Side-chain replacements in a minibinder against adenylate kinase

The binder covers a surface of adenylate kinase from Acidobacteriota made of several helices, their adjoining loops and short stretches of strand, where hydrophobic patches lie among arginines and aspartates.

Target sequence: MSKRFIVLLGPPGAGKGTQAKMISEKLDIPHISTGDILRESVKKDTPLSREVKQVMEKGELVSDSLLEQIIKERLNERDCDKGFLLDGYPRNLSQSETLKAILSEKNIFDDVVALEISVSDDEIVQRLKNRRSCPNCGMVYNLVSNPPKKDAICDNCGYQLVLRDDDKEETVRQRLLVYHQKTEPVIYFFEKFNKLLKVNGNGTPEKILEEVLEKLN

Starting design, 65 residues: MEFIVKNLSDANAFQFLELLESFFEEPFDIKKISDGTFVYKLINKNAPESMYEDIERFIKFFLKQ

In silico complex, binder last:
């Protein structure tokens, strides 16, 4: 009854990374991202790994066909037998059809869920507008929900906190436009198959996790 | 350290940001400086010099830079 084959969806700034870590630890399932697979691939010596290295050496983007092979090989590993949390793939409708074919071949498509962490564009802009980052030690603050003790000063190391360029409203809205154009159709794909679980992304990470686990039950 | 990359669409630039962050397990900042041109910046100022070299190699291999 508890769903353990999860496709994680949501806009930038929705808290996907935090929830991915918490869910994968709680359910004891691997968290799988495209970057992680590529990092591990460059360490191996297999025919597929050598093809990945060649594409990387040529300075080309990974093709959909190669990405399909990489994902398929990763999902066939034994640590995925009882579940996984897939993050950052699929990113468009074509990849969604490919993933459905992969999961159907493994006889697990009926058991998969897409988990959407839902946050409005305006809320994402406000979250990131209020985010401050320490460029020295990496500590992250929010001026509303988790402010530093001294204004603009990192609690850990005393460095001046910054607003990252990618947290500025114009950049955030550009990222959201790309998301709505390319990735939001993936949500409708899974909804069409009655596999979409929508979770309110407002609240503390722990509160959000509670809703996630309840809906996965 | 900043890494200037040219000839990118907005969609590819943001996709590459996510790839960088997951591959290196480090946060990066991104800034568009003109049409098709973006700057990526490793947030961690204490990163070893070898990481900067690896990032430059990764960019060259993925983006023909």
């Amino acid at each position: 009854m508890s769903k353990r084959f999860i496709v994680l969806l949501g806009p930038p700034g929705a808290g996907k990374g935090t929830q991915a870590k918490m869910i994968s630890e709680k359910l004891d399932i691997p968290h799988i991202s495209t970057g992680d697979i590529l990092r591990e691939s460059v360490k191996k010596d297999t025919p597929l790994s050598r093809e990945v290295k060649q594409v990387m050496e040529k300075g080309e983007l990974v093709s959909d066909s190669l990405l399909e092979q990489i994902i398929k090989e990763r999902l066939n590993e034994r640590d995925c037998d009882k579940g996984f949390l897939l993050d950052g793939y699929p990113r468009n409708l074509s990849q969604s059809e490919t993933l459905k074919a992969i999961l159907s071949e493994k006889n697990i498509f009926d058991d998969v869920v897409a988990l959407e962490i839902s946050v409005s564009d305006d809320e994402i802009v406000q979250r990131l507008k209020n985010r401050r980052s320490c460029p020295n030690c990496g500590m992250v603050y929010n001026l509303v929900s988790n402010p530093p003790k001294k204004d603009a000063i990192c609690d850990n190391c005393g460095y001046q906190l910054v607003l990252r360029d990618d947290d500025k409203e114009e950049t955030v809205r550009q990222r959201l436009l790309v998301y709505h154009q390319k990735t939001e159709p993936v949500i409708y794909f899974f909804e069409k198959f009655n596999k979409l679980l929508k979770v309110n992304g407002n609240g503390t990470p722990e509160k959000i996790l509670e809703e996630v686990l309840e809906k996965l039950n | 350290m900043e890494f200037i990359v040219k000839n990118l669409s907005d969609a590819n630039a943001f996709q590459f940001l996510e790839l960088l962050e997951s591959f290196f397990e480090e946060p990066f900042d991104i800034k568009k400086i003109s049409d098709g041109t973006f700057v990526y910046k490793l947030i961690n100022k204490n990163a070893p010099e070898s990481m900067y070299e690896d990032i430059e190699r990764f960019i060259k291999f993925f983006l023909k830079q």

Every structure and outcome here is computed, and none rests on a measurement. Replacements are always in the binder, and the partners a binder residue touches are always the target's.

Variant 1. F14A removes a first-helix ring lying against the target's Gln174, Arg175 and Val178, and L63A shortens a loop residue that grazes Leu61. The result is predicted to bind far more loosely than the start. No reliable pose emerges, probably because the ring is gone, although the replacements are not separated.

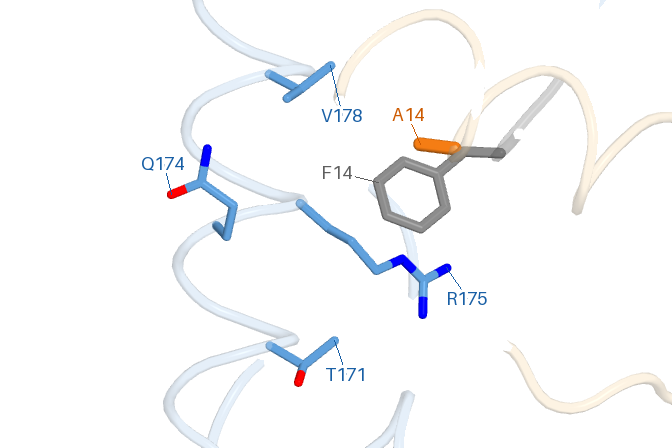
F14A beside Thr171, Gln174, Arg175 and Val178, with the old side chain gray, the new one orange and target residues blue. Each close-up shows one of several predicted models, with close polar atoms joined by dashes; a bond that most other predictions lack is treated as absent in the text.

Variant 2. F23Y alters a first-helix ring resting on Leu38 and Arg39, and I43M a loop residue against Pro135 and Arg164. Against the start, the predicted advantage goes to the variant, and both replacements carry forward. Tyr23 keeps its partners and adds Gly35, while Met43 covers the same ones as before. Either may improve the fit.

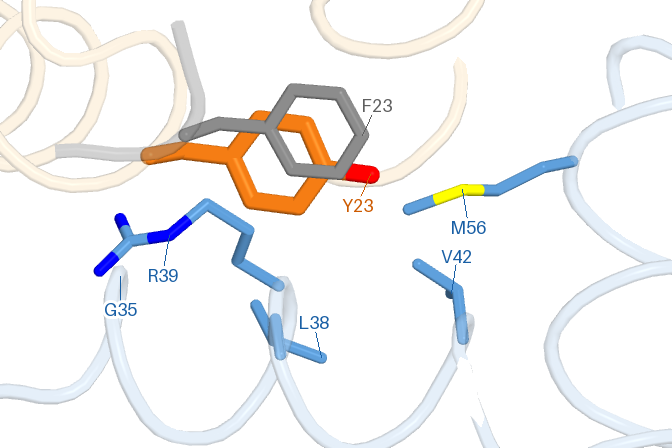
F23Y with the target's Gly35, Leu38 and Arg39.

Variant 3. M43F changes the methionine on Pro135 and Arg164, while F61M replaces a second-helix ring touching Leu38, Val52, Val55, Met56 and Val62. In sum, the model sees a setback. Phe43 gains partners, but Met61 keeps only Met56 and Val62 and loses its backbone hydrogen bond to Val62, which may outweigh that gain.

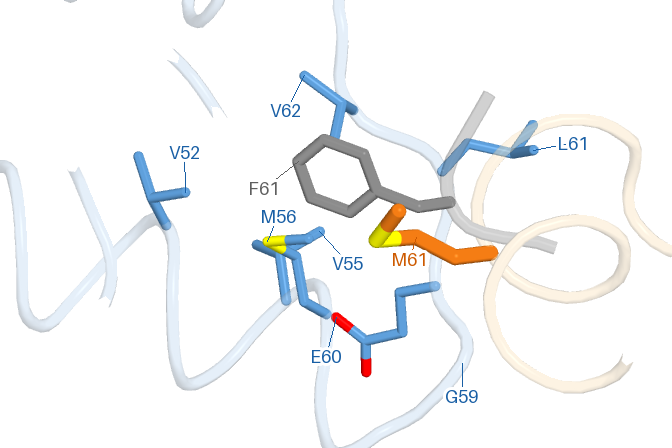
F61M with the target's Val52, Val55, Met56 and Val62.

Variant 4. E25K reverses a loop charge paired with Arg39, and M43F again replaces the methionine on Pro135 and Arg164. Predicted affinity is compromised. Lys25 pairs with Asp36 instead, and Phe43 adds Ser133, Cys134 and Val162. The new salt bridge may be a poor trade, or the rigid ring may fit less well than methionine.

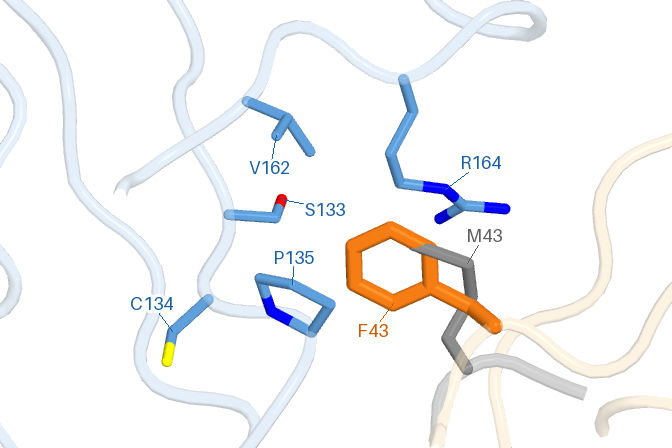
M43F with the target's Ser133, Cys134, Pro135, Val162 and Arg164.

Variant 5. S22N enlarges a first-helix serine hydrogen-bonded to the Gly35 backbone, and N44M changes a loop residue skimming Pro135 and Asn136. This gives a looser predicted binder than the best design so far. Asn22 bonds to Ser33 instead, and the binder's Tyr23 loses its backbone bond to Arg39, suggesting an unfavorable shift of the helix.

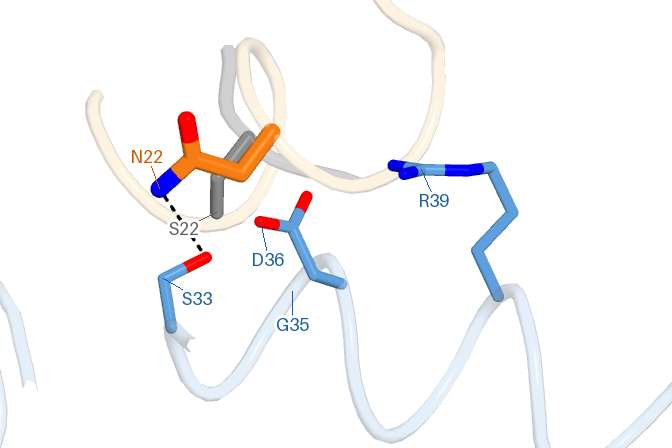
S22N with the target's Ser33, Gly35, Asp36 and Arg39.

Variant 6. M43I restores isoleucine beside Pro135 and Arg164, and K45E replaces a loop lysine lying on Asn136. The computed advantage stays with the best design so far. Ile43 touches only Arg164, and Glu45 moves its packing and backbone bond to Pro135. Methionine may seat this loop better, though the charge reversal could also be responsible.

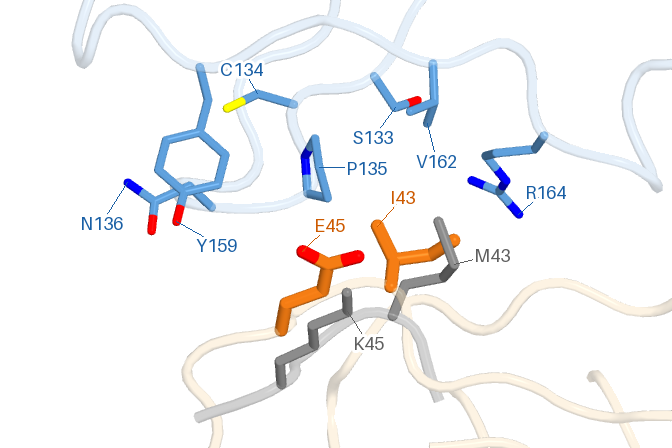
M43I and K45E with the target's Pro135, Asn136 and Arg164.

Variant 7. F14M replaces the ring on Thr171, Gln174, Arg175 and Val178, and F61H the ring on the patch around Met56. The prediction amounts to a large setback. The binder cannot be placed with confidence, plausibly because one site loses a flat aromatic face while the other, hydrophobic, receives a polar ring.

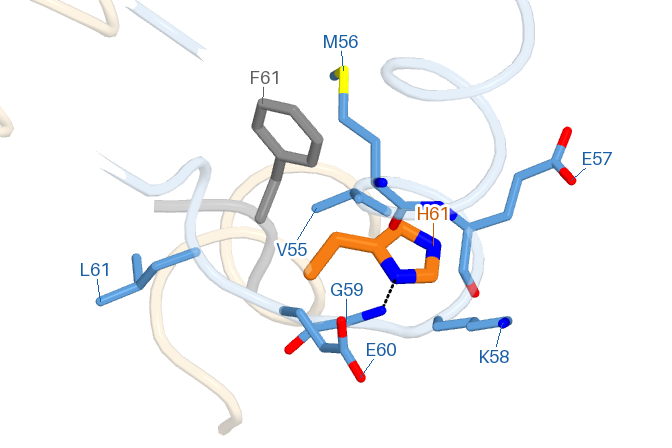
F61H with the target's Val55, Met56, Glu57 and Leu61.

Variant 8. S22A removes the hydroxyl bonded to Gly35, and F62Y adds one to a second-helix ring among Leu38, Val62 and Leu67. Modelled affinity is severely compromised. Ala22 merely rests against Gly35, and Tyr62 loses Leu67. Both the missing hydrogen bond and a polar group in greasy surroundings could contribute.

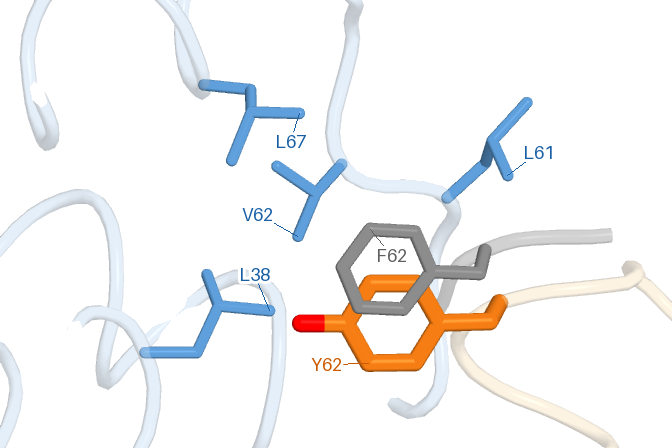
F62Y with the target's Leu38, Leu61, Val62 and Leu67.

Variant 9. N46D and K64L change loop residues that only brush Asn136 and Leu61, respectively. The resulting binder is expected to hold more loosely than the best design so far. Both new side chains stay marginal, so their contacts explain little, although the binder's Lys45 loses its backbone bond to Asn136.

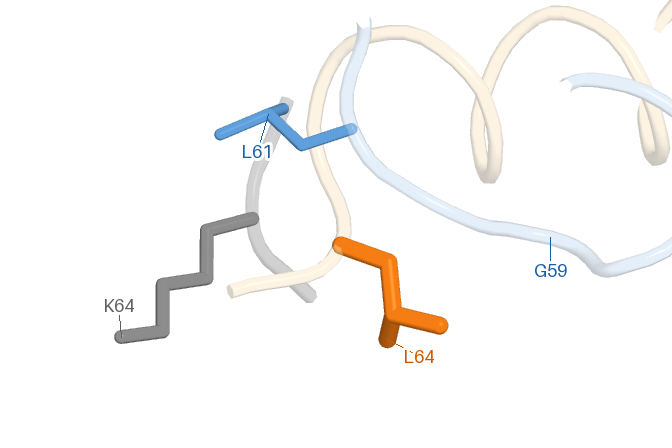
K64L with the target's Gly59 and Leu61.

Variant 10. In the first helix, L19H replaces a leucine against Thr34, and E21N a glutamate salt-bridged to Arg164. The prediction favors the best design so far by a wide margin. There is no dependable pose to inspect, but losing a charge pair and a nonpolar contact together is a likely cause.

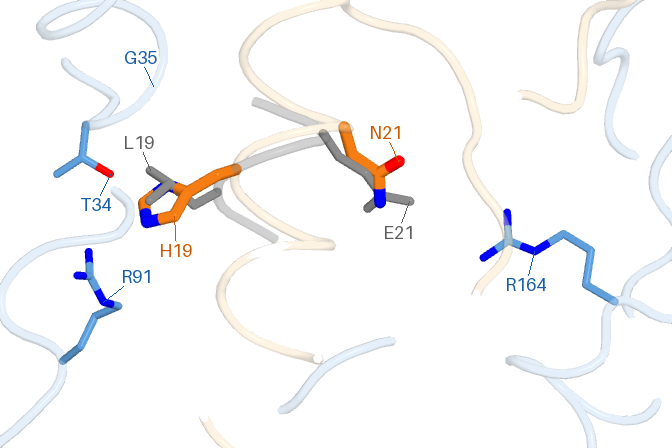
L19H and E21N with the target's Thr34, Gly35, Arg91 and Arg164.

Variant 11. K45W replaces the lysine lying on Asn136, and N46T its neighbor, which hardly reaches that residue. Overall the change is predicted to be neutral, and it is not kept. Trp45 spreads over Pro135, Asn136 and Tyr159 but gives up the backbone bond to Asn136, so gain and loss may cancel.

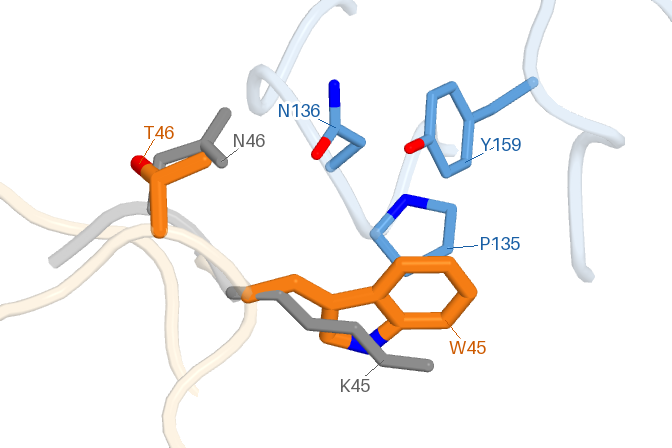
K45W and N46T with the target's Pro135, Asn136 and Tyr159.

Variant 12. Q15R changes a first-helix glutamine on Arg91, Y23E the ring on Gly35, Leu38 and Arg39, and F28Y a strand residue whose backbone bonds to Arg164. Computed affinity falls sharply. No trustworthy pose results. Lost ring packing could explain this, as could an arginine brought near the target's Arg91.

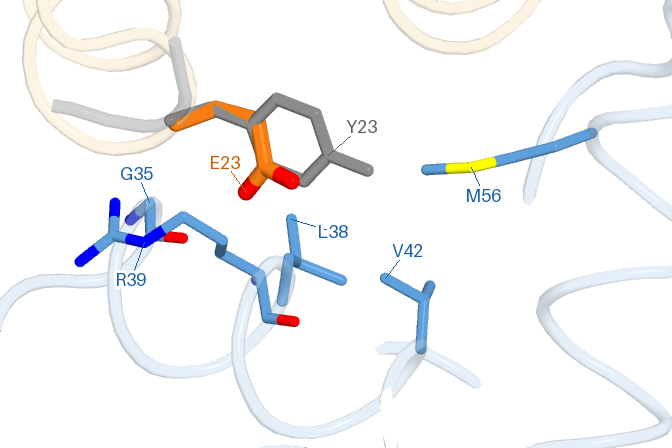
Y23E, with the variant laid onto the earlier design's pose, beside the target's Gly35, Leu38 and Arg39.

Variant 13. S22Q replaces the serine bonded to Gly35, E25Q the glutamate paired with Arg39, and F61Y the ring beside Met56 and Val62. They yield a looser modelled binder than the best design so far. Gln22 adds a bond to Thr34, but Gln25 cannot form the salt bridge, and the Tyr61 backbone leaves Val62 for Gly59 and Glu60. Those losses may dominate.

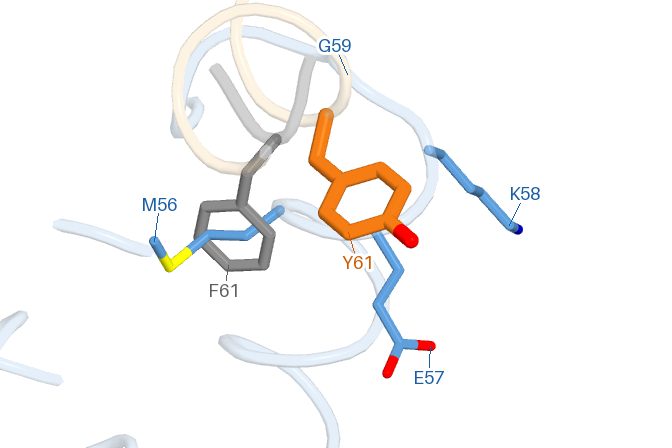
F61Y, with the old binder laid onto the new pose, beside the target's Met56, Glu57, Lys58 and Gly59.

Variant 14. S22D puts an acid in place of the serine at Gly35, and F62M replaces the ring among Leu38, Val62 and Leu67. The variant has the predicted advantage, and both replacements carry forward. Met62 touches only Leu38, while Asp22 bonds to Ser33 and the backbones of Thr34 and Gly35. A short carboxylate suits the exposed amides at the start of a helix, which may offset repulsion from the target's Asp36.

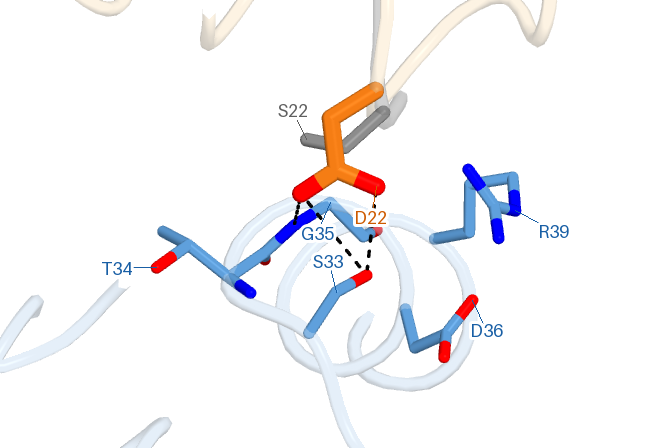
S22D with the target's Ser33, Thr34, Gly35 and Asp36.

Variant 15. D22E lengthens the aspartate bonded to Ser33, Thr34 and Gly35, and R57Q changes a second-helix arginine grazing Met56. The net prediction is a setback. Glu22 gains a salt bridge to Arg91 but loses the Thr34 bond, hinting that side-chain length matters here as well as charge.

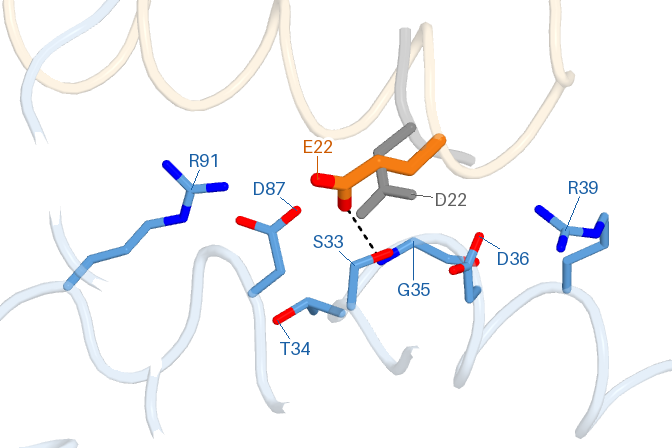
D22E with the target's Ser33, Thr34, Gly35 and Arg91.

Variant 16. A11P replaces a first-helix alanine on Val178 and Lys182, and R57Y the arginine near Met56. Expected affinity is badly compromised. Pro11 keeps its partners and Tyr57 bonds to the Met56 and Glu57 backbones, but the binder's Phe61 loses its backbone bond to Val62. That loss, or helix strain from proline, may be responsible.

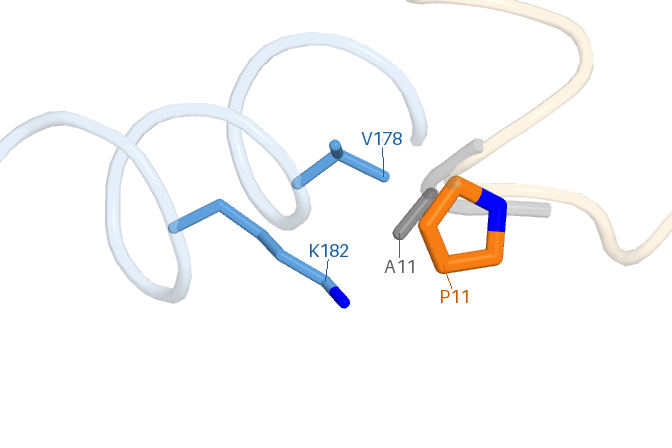
A11P with the target's Val178 and Lys182.

Variant 17. F14L replaces the ring on Thr171, Gln174 and Arg175, and N44Q lengthens a residue at the fringe of Pro135, Asn136 and Cys137. This binder is predicted to be far looser than the best design so far. It finds no convincing pose, suggesting that hydrophobicity alone cannot substitute for the ring.

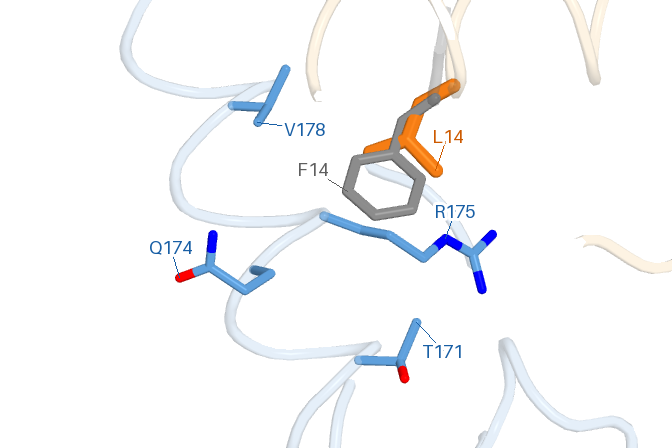
F14L with the target's Thr171, Gln174, Arg175 and Val178.

Variant 18. A13G changes a first-helix residue without a steady partner, I30L a strand residue on Asp166, and F61A the ring on Val52, Val55, Met56 and Val62. The computed comparison favors the variant, and all three are kept. Leu30 bonds backbone to backbone with Asp166, Ala61 retains Met56 and the Val62 backbone bond, and the binder's Gln15 gains Val178 and Thr183. Shedding the ring may let the binder settle differently, but no replacement is isolated.

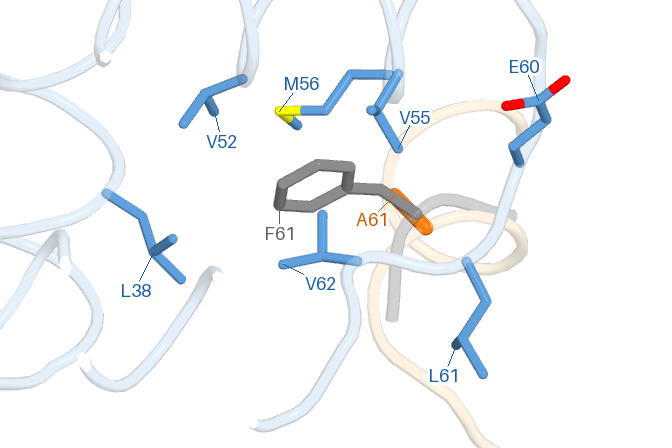
F61A with the target's Val52, Val55, Met56 and Val62.

Variant 18 is the best design overall, carrying A13G, S22D, F23Y, I30L, I43M, F61A and F62M. It is predicted to bind far better than the start, with a confidently modelled interface.

Final sequence: MEFIVKNLSDANGFQFLELLEDYFEEPFDLKKISDGTFVYKLMNKNAPESMYEDIERFIKAMLKQ

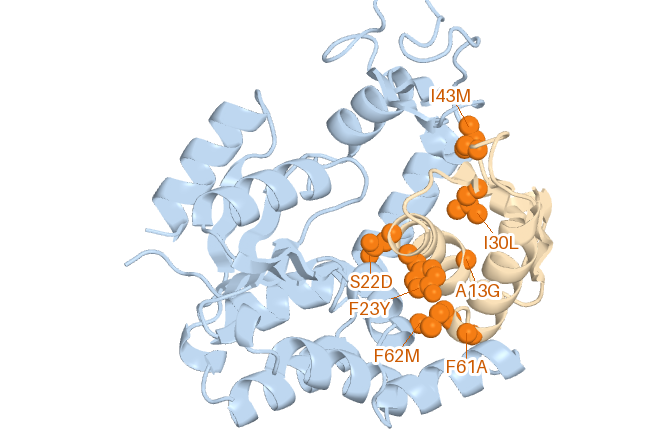
The final complex, with the target pale blue, the binder pale orange and side chains that differ from the start as orange spheres.

Since replacements always come in groups, the preferences at single positions are inferences. Along the binder's first helix, the predictions favor phenylalanine at 14 against Gln174, Arg175 and Val178, a short hydrogen-bonding acid at 22 beside Ser33 and Gly35, and an aromatic ring at 23 over Leu38 and Arg39. They also favor keeping Leu19 on Thr34, and Glu21 and Glu25 paired with Arg164 and Arg39.

Elsewhere they favor backbone bonds from the binder's strand to Arg164 and Asp166, a flexible methionine at 43 against Pro135, and a nonpolar side chain at 62 against Leu38. At 61 alanine suffices, and the backbone bond to Val62 seems to matter more than bulk. The predictions argue against removing the rings at 14 or 23, giving up either glutamate's salt bridge, placing polar rings at 61 or 62, or putting proline in the first helix. Extra contacts from a larger side chain, as with Phe43 or Trp45, do not by themselves promise tighter predicted binding.